# A minibinder against a DUF1990 domain-containing protein

A helical phenylalanine lay at the heart of the binding site on the target, a DUF1990 domain-containing protein, within a hydrophobic patch bordered by arginines. All structures and binding changes described here were computed, and none was measured.

Target sequence: MSRHEQPPLYEVQKARLEAYSKAQASFDLTRMNEYTSKTGWHIDDYEEELPAEAPGAPVPGGSFEAAQQVLRNYSFPPPELITGIFVPDTPLEDRVMVLRGRFLFFTFWFGVRVGKVINEQRTAPDGTLEAVWGYNYHTLEGHFEQGQIEFTIHKQLNTGRVLMRIHAVSKTGHISNPFYRIGFRLFGRSLQRRFAHGSMHRTRQQVQDMLRKGKTSPPPSETPVQPVGTEQLPEGMAARVDEHVEQRQEHGEQ

Starting binder, 63 residues: QTLPEYIQNNPAFTMEDVLSAMQRLIEKQERDDDDDDDDDEEEERFEVAAALWIKLYRMLQAQ

A model of the two together, with the target as the first chain:
Amino acid sequence: MSRHEQPPLYEVQKARLEAYSKAQASFDLTRMNEYTSKTGWHIDDYEEELPAEAPGAPVPGGSFEAAQQVLRNYSFPPPELITGIFVPDTPLEDRVMVLRGRFLFFTFWFGVRVGKVINEQRTAPDGTLEAVWGYNYHTLEGHFEQGQIEFTIHKQLNTGRVLMRIHAVSKTGHISNPFYRIGFRLFGRSLQRRFAHGSMHRTRQQVQDMLRKGKTSPPPSETPVQPVGTEQLPEGMAARVDEHVEQRQEHGEQ
Amino acid sequence: QTLPEYIQNNPAFTMEDVLSAMQRLIEKQERDDDDDDDDDEEEERFEVAAALWIKLYRMLQAQ
Repeated sequence: MSRHEQPPLYEVQKARLEAYSKAQASFDLTRMNEYTSKTGWHIDDYEEELPAEAPGAPVPGGSFEAAQQVLRNYSFPPPELITGIFVPDTPLEDRVMVLRGRFLFFTFWFGVRVGKVINEQRTAPDGTLEAVWGYNYHTLEGHFEQGQIEFTIHKQLNTGRVLMRIHAVSKTGHISNPFYRIGFRLFGRSLQRRFAHGSMHRTRQQVQDMLRKGKTSPPPSETPVQPVGTEQLPEGMAARVDEHVEQRQEHGEQ
Repeated sequence: QTLPEYIQNNPAFTMEDVLSAMQRLIEKQERDDDDDDDDDEEEERFEVAAALWIKLYRMLQAQ
């Protein structure tokens, strides 16, 4: 008999996951090189140091591998901002997520899809070799945010330095509800910065905890996610917000 | 009382006053995107913006 635990969010949100699995990207991914600050896009880069390792290839059980697990599990976003919901056994390169965003007493729903898993060795501009692991995801149809965010862990092989980087390309799509449009203009950039810094801080904390314990089983990305008031949100209300944003065309099309 | 508390508790603010204050915050932020090197000042502006937005929400619910 199951021990009175609440069902996992990926079961509770199955309908949203199924809908997003069929959705298209909310912008043209084949034109990524055209999305620059000159064409109205925000380009944001962040970097944070993680615990260093011995020089050379990534150390088994070390900082690079621990960070890779944190990223894979999607356990790094601040839970007061973003909760990631996905089917746990799906390969990362096939992952679709429902992101539950929270701000004040409002809840926002986003669909994202992993576009690329990065696993390579690079030569940095200064000639040093680094190991790189990470992935990106992009927004799907059904919400106002358009963008791609990439999370990468880098190890400089000659020094053993380990870094986390976030590279984000974003633009706000049409928001038909004026109240939410004002809200995003007031808060959107600040919340994006809080997400990035909070995510890197939480990644470092989880890596440090995993190294201290010597061997780790980091929790799934929805850990320790428990449903809160949003499961009681009328299903039509959430769908109407998403539909409202998608259906209202920007006035500039005329 | 703090400015956010004043905004929440002052019944003399009209919807137009709230919208105008929010518009000024938006314009300042969009005009000078890399202005903030003081976290305390940014946090205060964030709290004022939140108070205004919540007040607008409550005014809309009361209609």

That phenylalanine, F187, met F46, A49, A50 and W53 of the binder's third helix, which also covered target F103 to F106 and F179. The second helix rested on target I182 and L186, while binder E30, E42 and E43 paired with target R185, R193 and R194, respectively. Throughout, edits refer to the binder, and residues numbered above 100 belong to the target.

## The flanks of the hydrophobic patch

The mutant I26T, D33W, E42W, L60I showed greatly diminished predicted binding. Previously, I26 had touched R185 and L186, D33 had grazed R189, E42 had paired with R193, and L60 had covered F179. The mutant could not be placed reliably, so no single edit could be blamed.

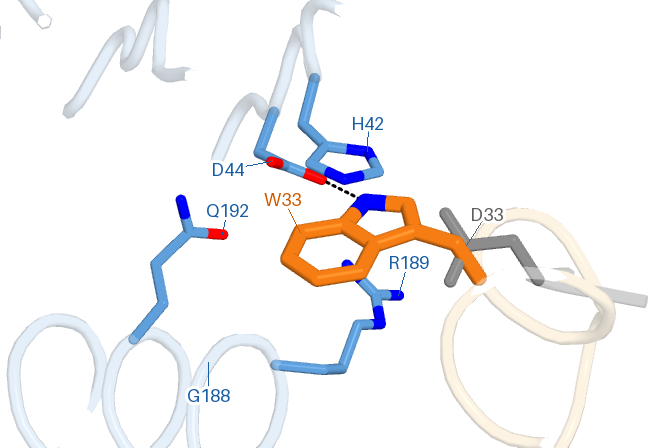
D33W near target R189 and Q192, with the old side chain gray, the new one orange and target residues blue. Here and below, any dashes link polar atoms that lie close in one sampled model; the discussion ignores those that don't recur across predictions.

With A50M and I54W, the binder was predicted to underperform the working design, still the starting sequence. M50 kept alanine's contacts with L104 and F187, whereas W54 retained F105 but lost L104. Together, the larger side chains may have fitted the target loop poorly.

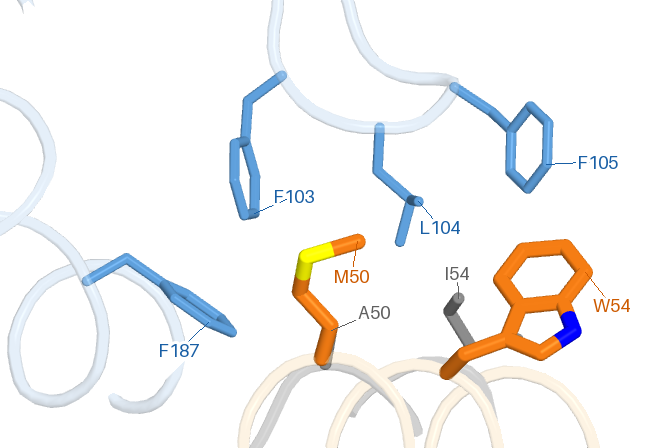
A50M and I54W beside target F103, L104, F105 and F187.

The modelled interface for Q29I was better than that of the working design. Glutamine had only brushed R185, L186 and R189; isoleucine settled against L186, plausibly because a branched hydrocarbon suited that leucine better than an amide did. This mutant became the working design.

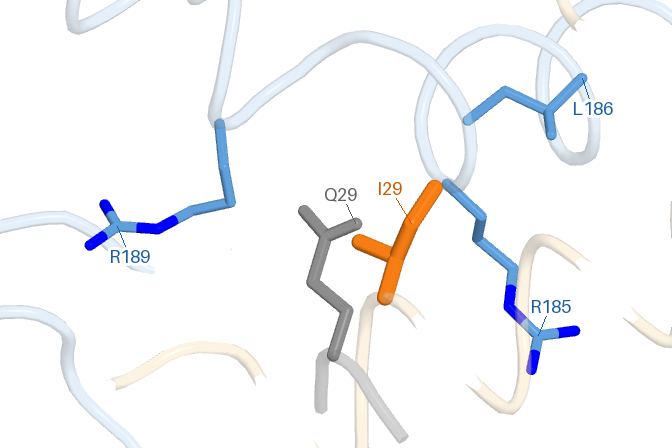
Q29I beside target R185, L186 and R189.

After M22S, I29M, V48I and A50K, predicted affinity was about the same, and the edits were not kept. S22 largely withdrew from I182 and L186, M29 stayed on L186, and position 48 remained outside the interface. K50 added F103 to L104 and F187, presumably through its aliphatic stem, while binder W53 lost Y180.

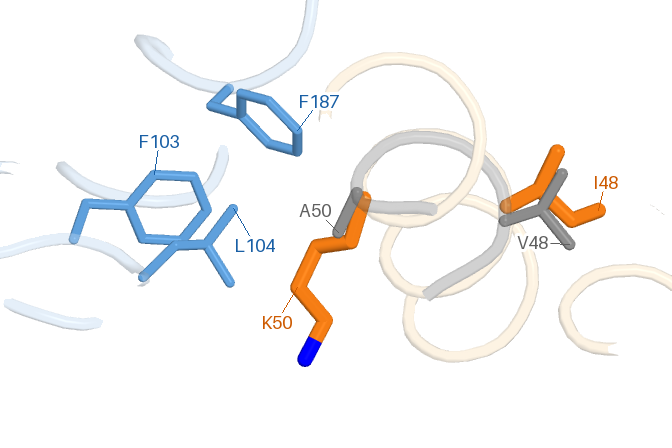
A50K and V48I, with target F103, L104 and F187.

The computed verdict on I29M with E42Q was that binding worsened. M29 still met L186, but Q42 gave up the salt bridge to R193, and binder D33 lost one to R189. Weaker engagement of the arginine border was a possible cause.

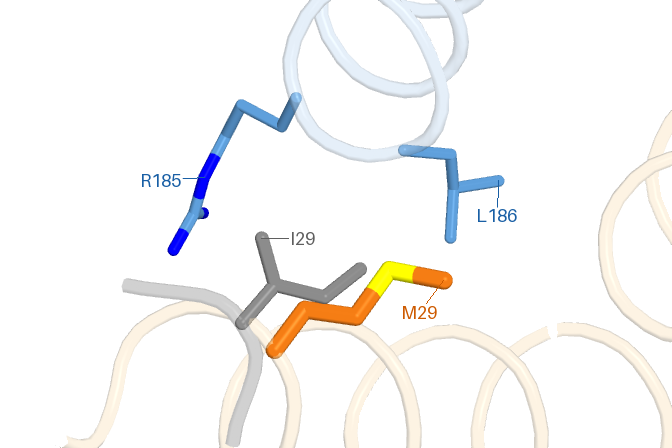
I29M beside target R185 and L186.

## The aromatic centre and the helices around it

The W53Y mutant was expected to bind about equally well and was not retained. Tyrosine preserved contacts with F106, F179, G183 and F187 and the hydrogen bond to the F179 backbone, exchanging F103, L104 and Y180 for I182. Binder Y57 also reached L233. The smaller ring apparently sufficed.

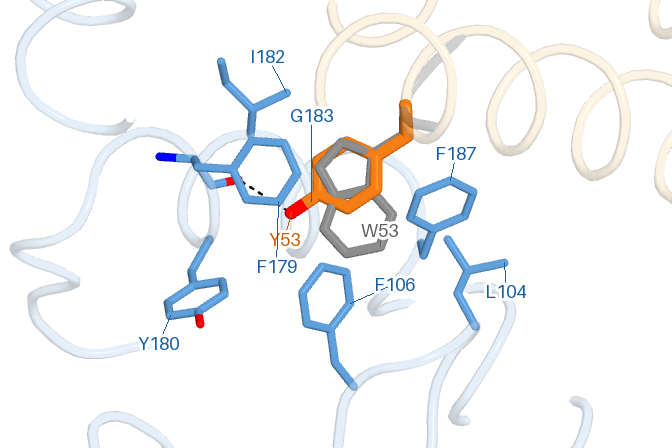
W53Y among target F106, F179, G183 and F187, with the old binder laid onto the new pose.

In the mutant L19F, I26Y, predicted binding was sharply diminished. F19 sat more fully on I182, but Y26 kept only R185, losing L186, and the bridge from binder E30 to R185 disappeared. The added aromatic bulk may have disturbed the seating of the second helix.

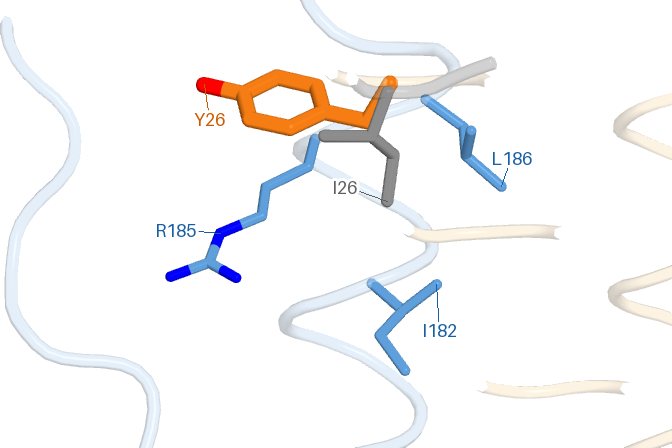
I26Y beside target I182, R185 and L186.

Carrying Q8L and D37V, the binder outperformed the working design in the predictions, and both edits were kept. Neither position, in the first helix and a loop respectively, engaged the target steadily before or after, and binder M22 lost L186. The contacts did not explain the gain.

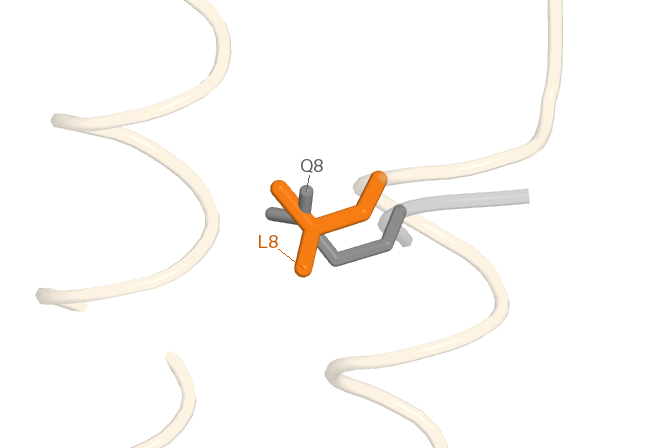
Q8L, with no target residue close enough to be drawn.

For M22S, E42R, A50I and W53Y, the computed interface was better, and all four entered the working design. Where A50 had by now touched only F187, I50 also reached F103 and L104. Y53 kept the backbone hydrogen bond, trading F103, L104 and Y180 for I182 and L186, while S22 relinquished I182. R42 lay against R193 despite their like charges, replacing a salt bridge there and a hydrogen bond to S190. Elsewhere, binder I26 gained I182 and D34 paired with R189. Fuller packing may have offset the repulsion, although no edit could be credited alone.

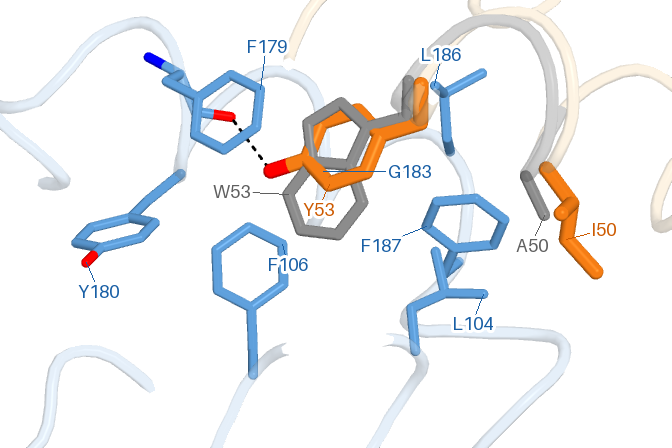
W53Y and A50I among target L104, F106, F179, L186 and F187.

After E16A and M59L, modelled affinity was essentially unchanged, and neither edit was adopted. Both helical positions lacked lasting target contacts before and after, which probably explained the tolerance, although binder L56 gained I182.

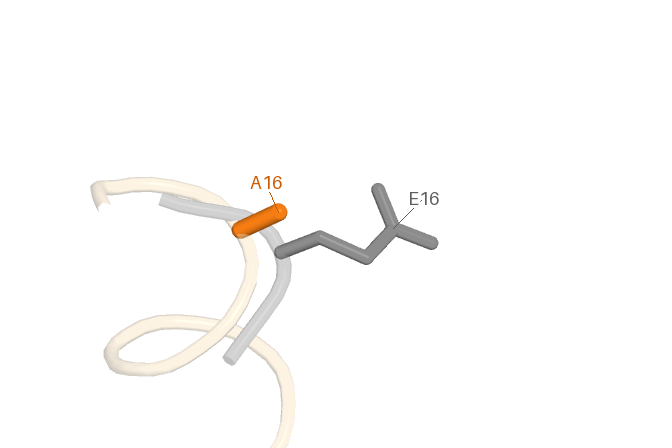
E16A, with no target residue near enough to be shown.

## The arginine border and the aromatic edge

With D34W, R42D, I54W and Y57V in the binder, predicted binding worsened. W34 exchanged the R189 salt bridge for packing against R189, S190 and R193; D42 left R193 to bond with S190 and R194; and binder V37 and D39 engaged R193. W54 met F105 more fully and V57 retained F105 and F179, but Y53 lost L186. The new contacts apparently did not repay those losses or the removal of the ring at 57.

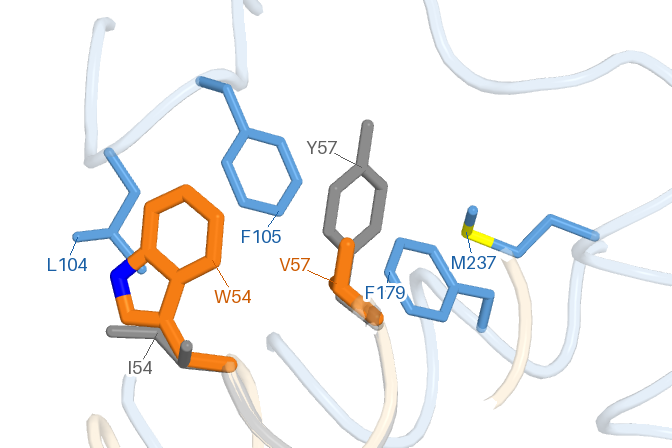
Y57V and I54W near target L104, F105 and F179, with the old binder laid onto the new pose.

The L25M, I29L, Y53L, L60F mutant was predicted to bind far worse. Positions 25 and 29 stayed on L186, and 60 on F179. L53 gained F105 but lost I182, L186 and the hydrogen bond to F179, while binder F46 lost L191. Leucine's lack of both a ring and a side-chain donor offered a plausible explanation.

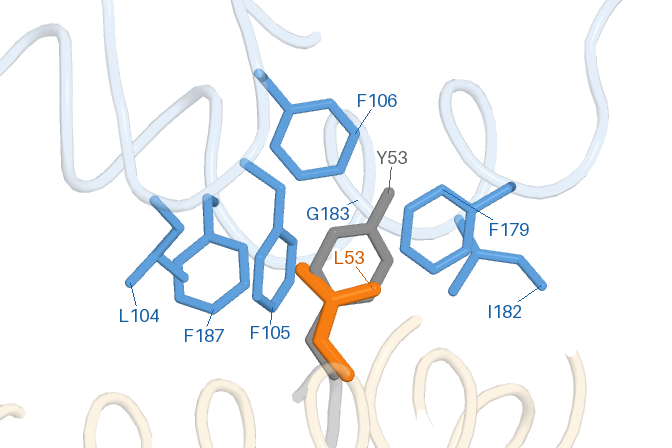
Y53L among target F105, F106, F179 and F187.

The mutant L25M, E30G, R42K, L60E had diminished computed binding. M25 held L186, but G30 abandoned the R185 bridge, K42 remained near the like-charged R193 without arginine's packing, and E60 scarcely reached F179, a poor partner for a carboxylate. The binder shifted and D34 lost R189, suggesting costs at both edges of the site.

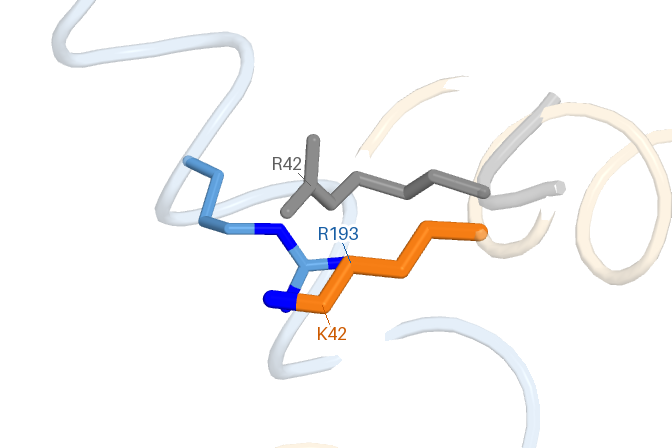
R42K beside target R193.

Assessed with L19V, E30L, A49G and I54M, the binder fell far below the working design in predicted binding. L19 and I54 had only skimmed I182 and F105, whereas E30 had paired with R185 and A49 had nestled against L186 and F187. Losing the charge and placing glycine in a helix may both have mattered, but no dependable pose emerged to show it.

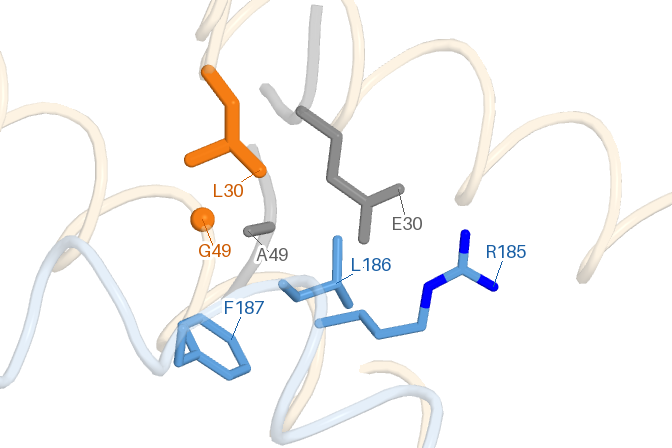
E30L and A49G near target R185, L186 and F187, with the mutant laid onto the earlier design's pose.

## The surface around target F103 and F187

The predicted interface for A12D, A21G, I29L and I50K was about equal to that of the working design, which stayed in place. Positions 12 and 21 remained out of steady contact, L29 kept L186, and K50 matched isoleucine's contacts with F103, L104 and F187. Binder D34 lost its bridge to R189, suggesting that this pair was dispensable.

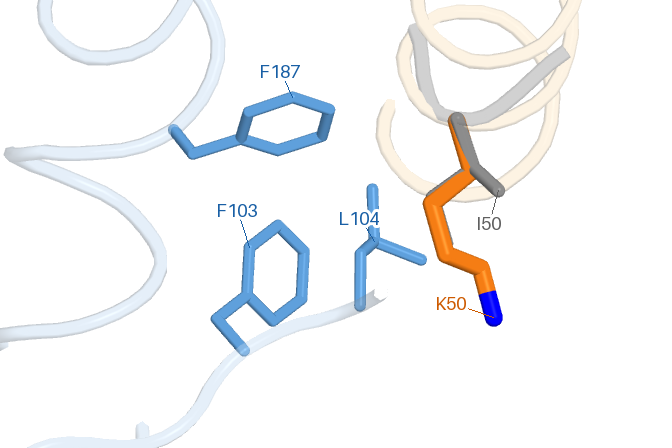
I50K beside target F103, L104 and F187.

After F46Q, predicted affinity was much lower. Phenylalanine had lain among F103, F187, S190, L191 and R194; glutamine merely grazed F187 and S190, and binder E43 lost its bridge to R194. A flexible amide apparently could not replace the ring in this largely hydrophobic pocket.

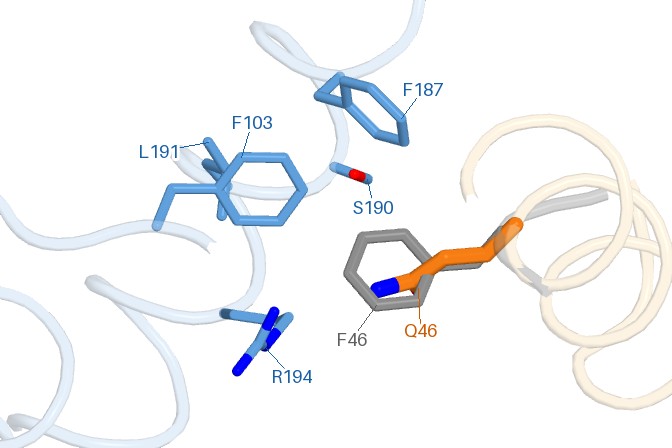
F46Q among target F103, F187, S190, L191 and R194.

The computed verdict on S22A, Q23Y, F46E and Y53L was that binding worsened greatly. A22 remained marginal, Y23 met I182 instead of brushing R185, and binder I54 gained F105. E46 kept F187 and bonded to S190 and R194, but lost F103 and L191, while E43 lost R194. L53 surrendered F179 and I182. The new polar contacts seemed unable to compensate for removing both rings.

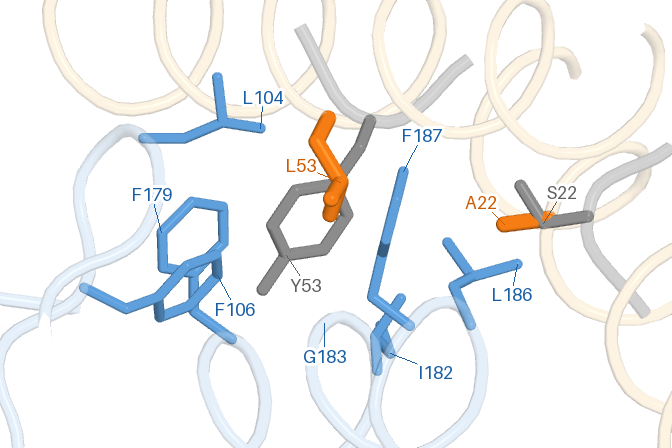
Y53L and S22A near target F106, F179, I182, L186 and F187.

## What the site favored

The best design carried Q8L, M22S, Q29I, D37V, E42R, A50I and W53Y. It was predicted to bind far better than the start, with a confidently modelled interface.

Final sequence: QTLPEYILNNPAFTMEDVLSASQRLIEKIERDDDDDVDDDEREERFEVAIALYIKLYRMLQAQ

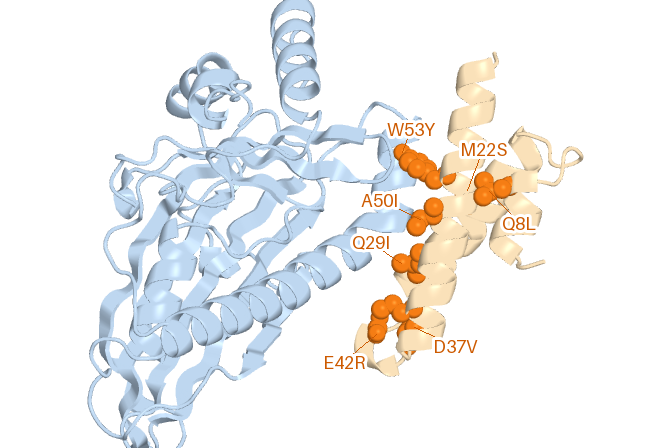
The final complex, with the target pale blue, the binder pale orange and side chains that differ from the start as orange spheres.

The predictions favored two aromatic binder residues around target F187: phenylalanine at 46, and tyrosine or tryptophan at 53, hydrogen-bonded to the F179 backbone. Aliphatic residues at 25, 26 and 29 covered L186, with isoleucine at 29 giving the only gain traced to a single edit. Alanine at 49 and isoleucine at 50 completed the centre, although lysine was tolerated at 50, and L56, Y57 and L60 covered F179. At the border, the favored designs kept E30 and E43 opposite R185 and R194, whereas position 42 did not need an acid.

The clearest thing to avoid was a polar replacement for F46. Leucine at 53, threonine or tyrosine at 26, tryptophan at 54 and loss of the acid at 30 also accompanied poorer predicted binding, though always alongside other edits.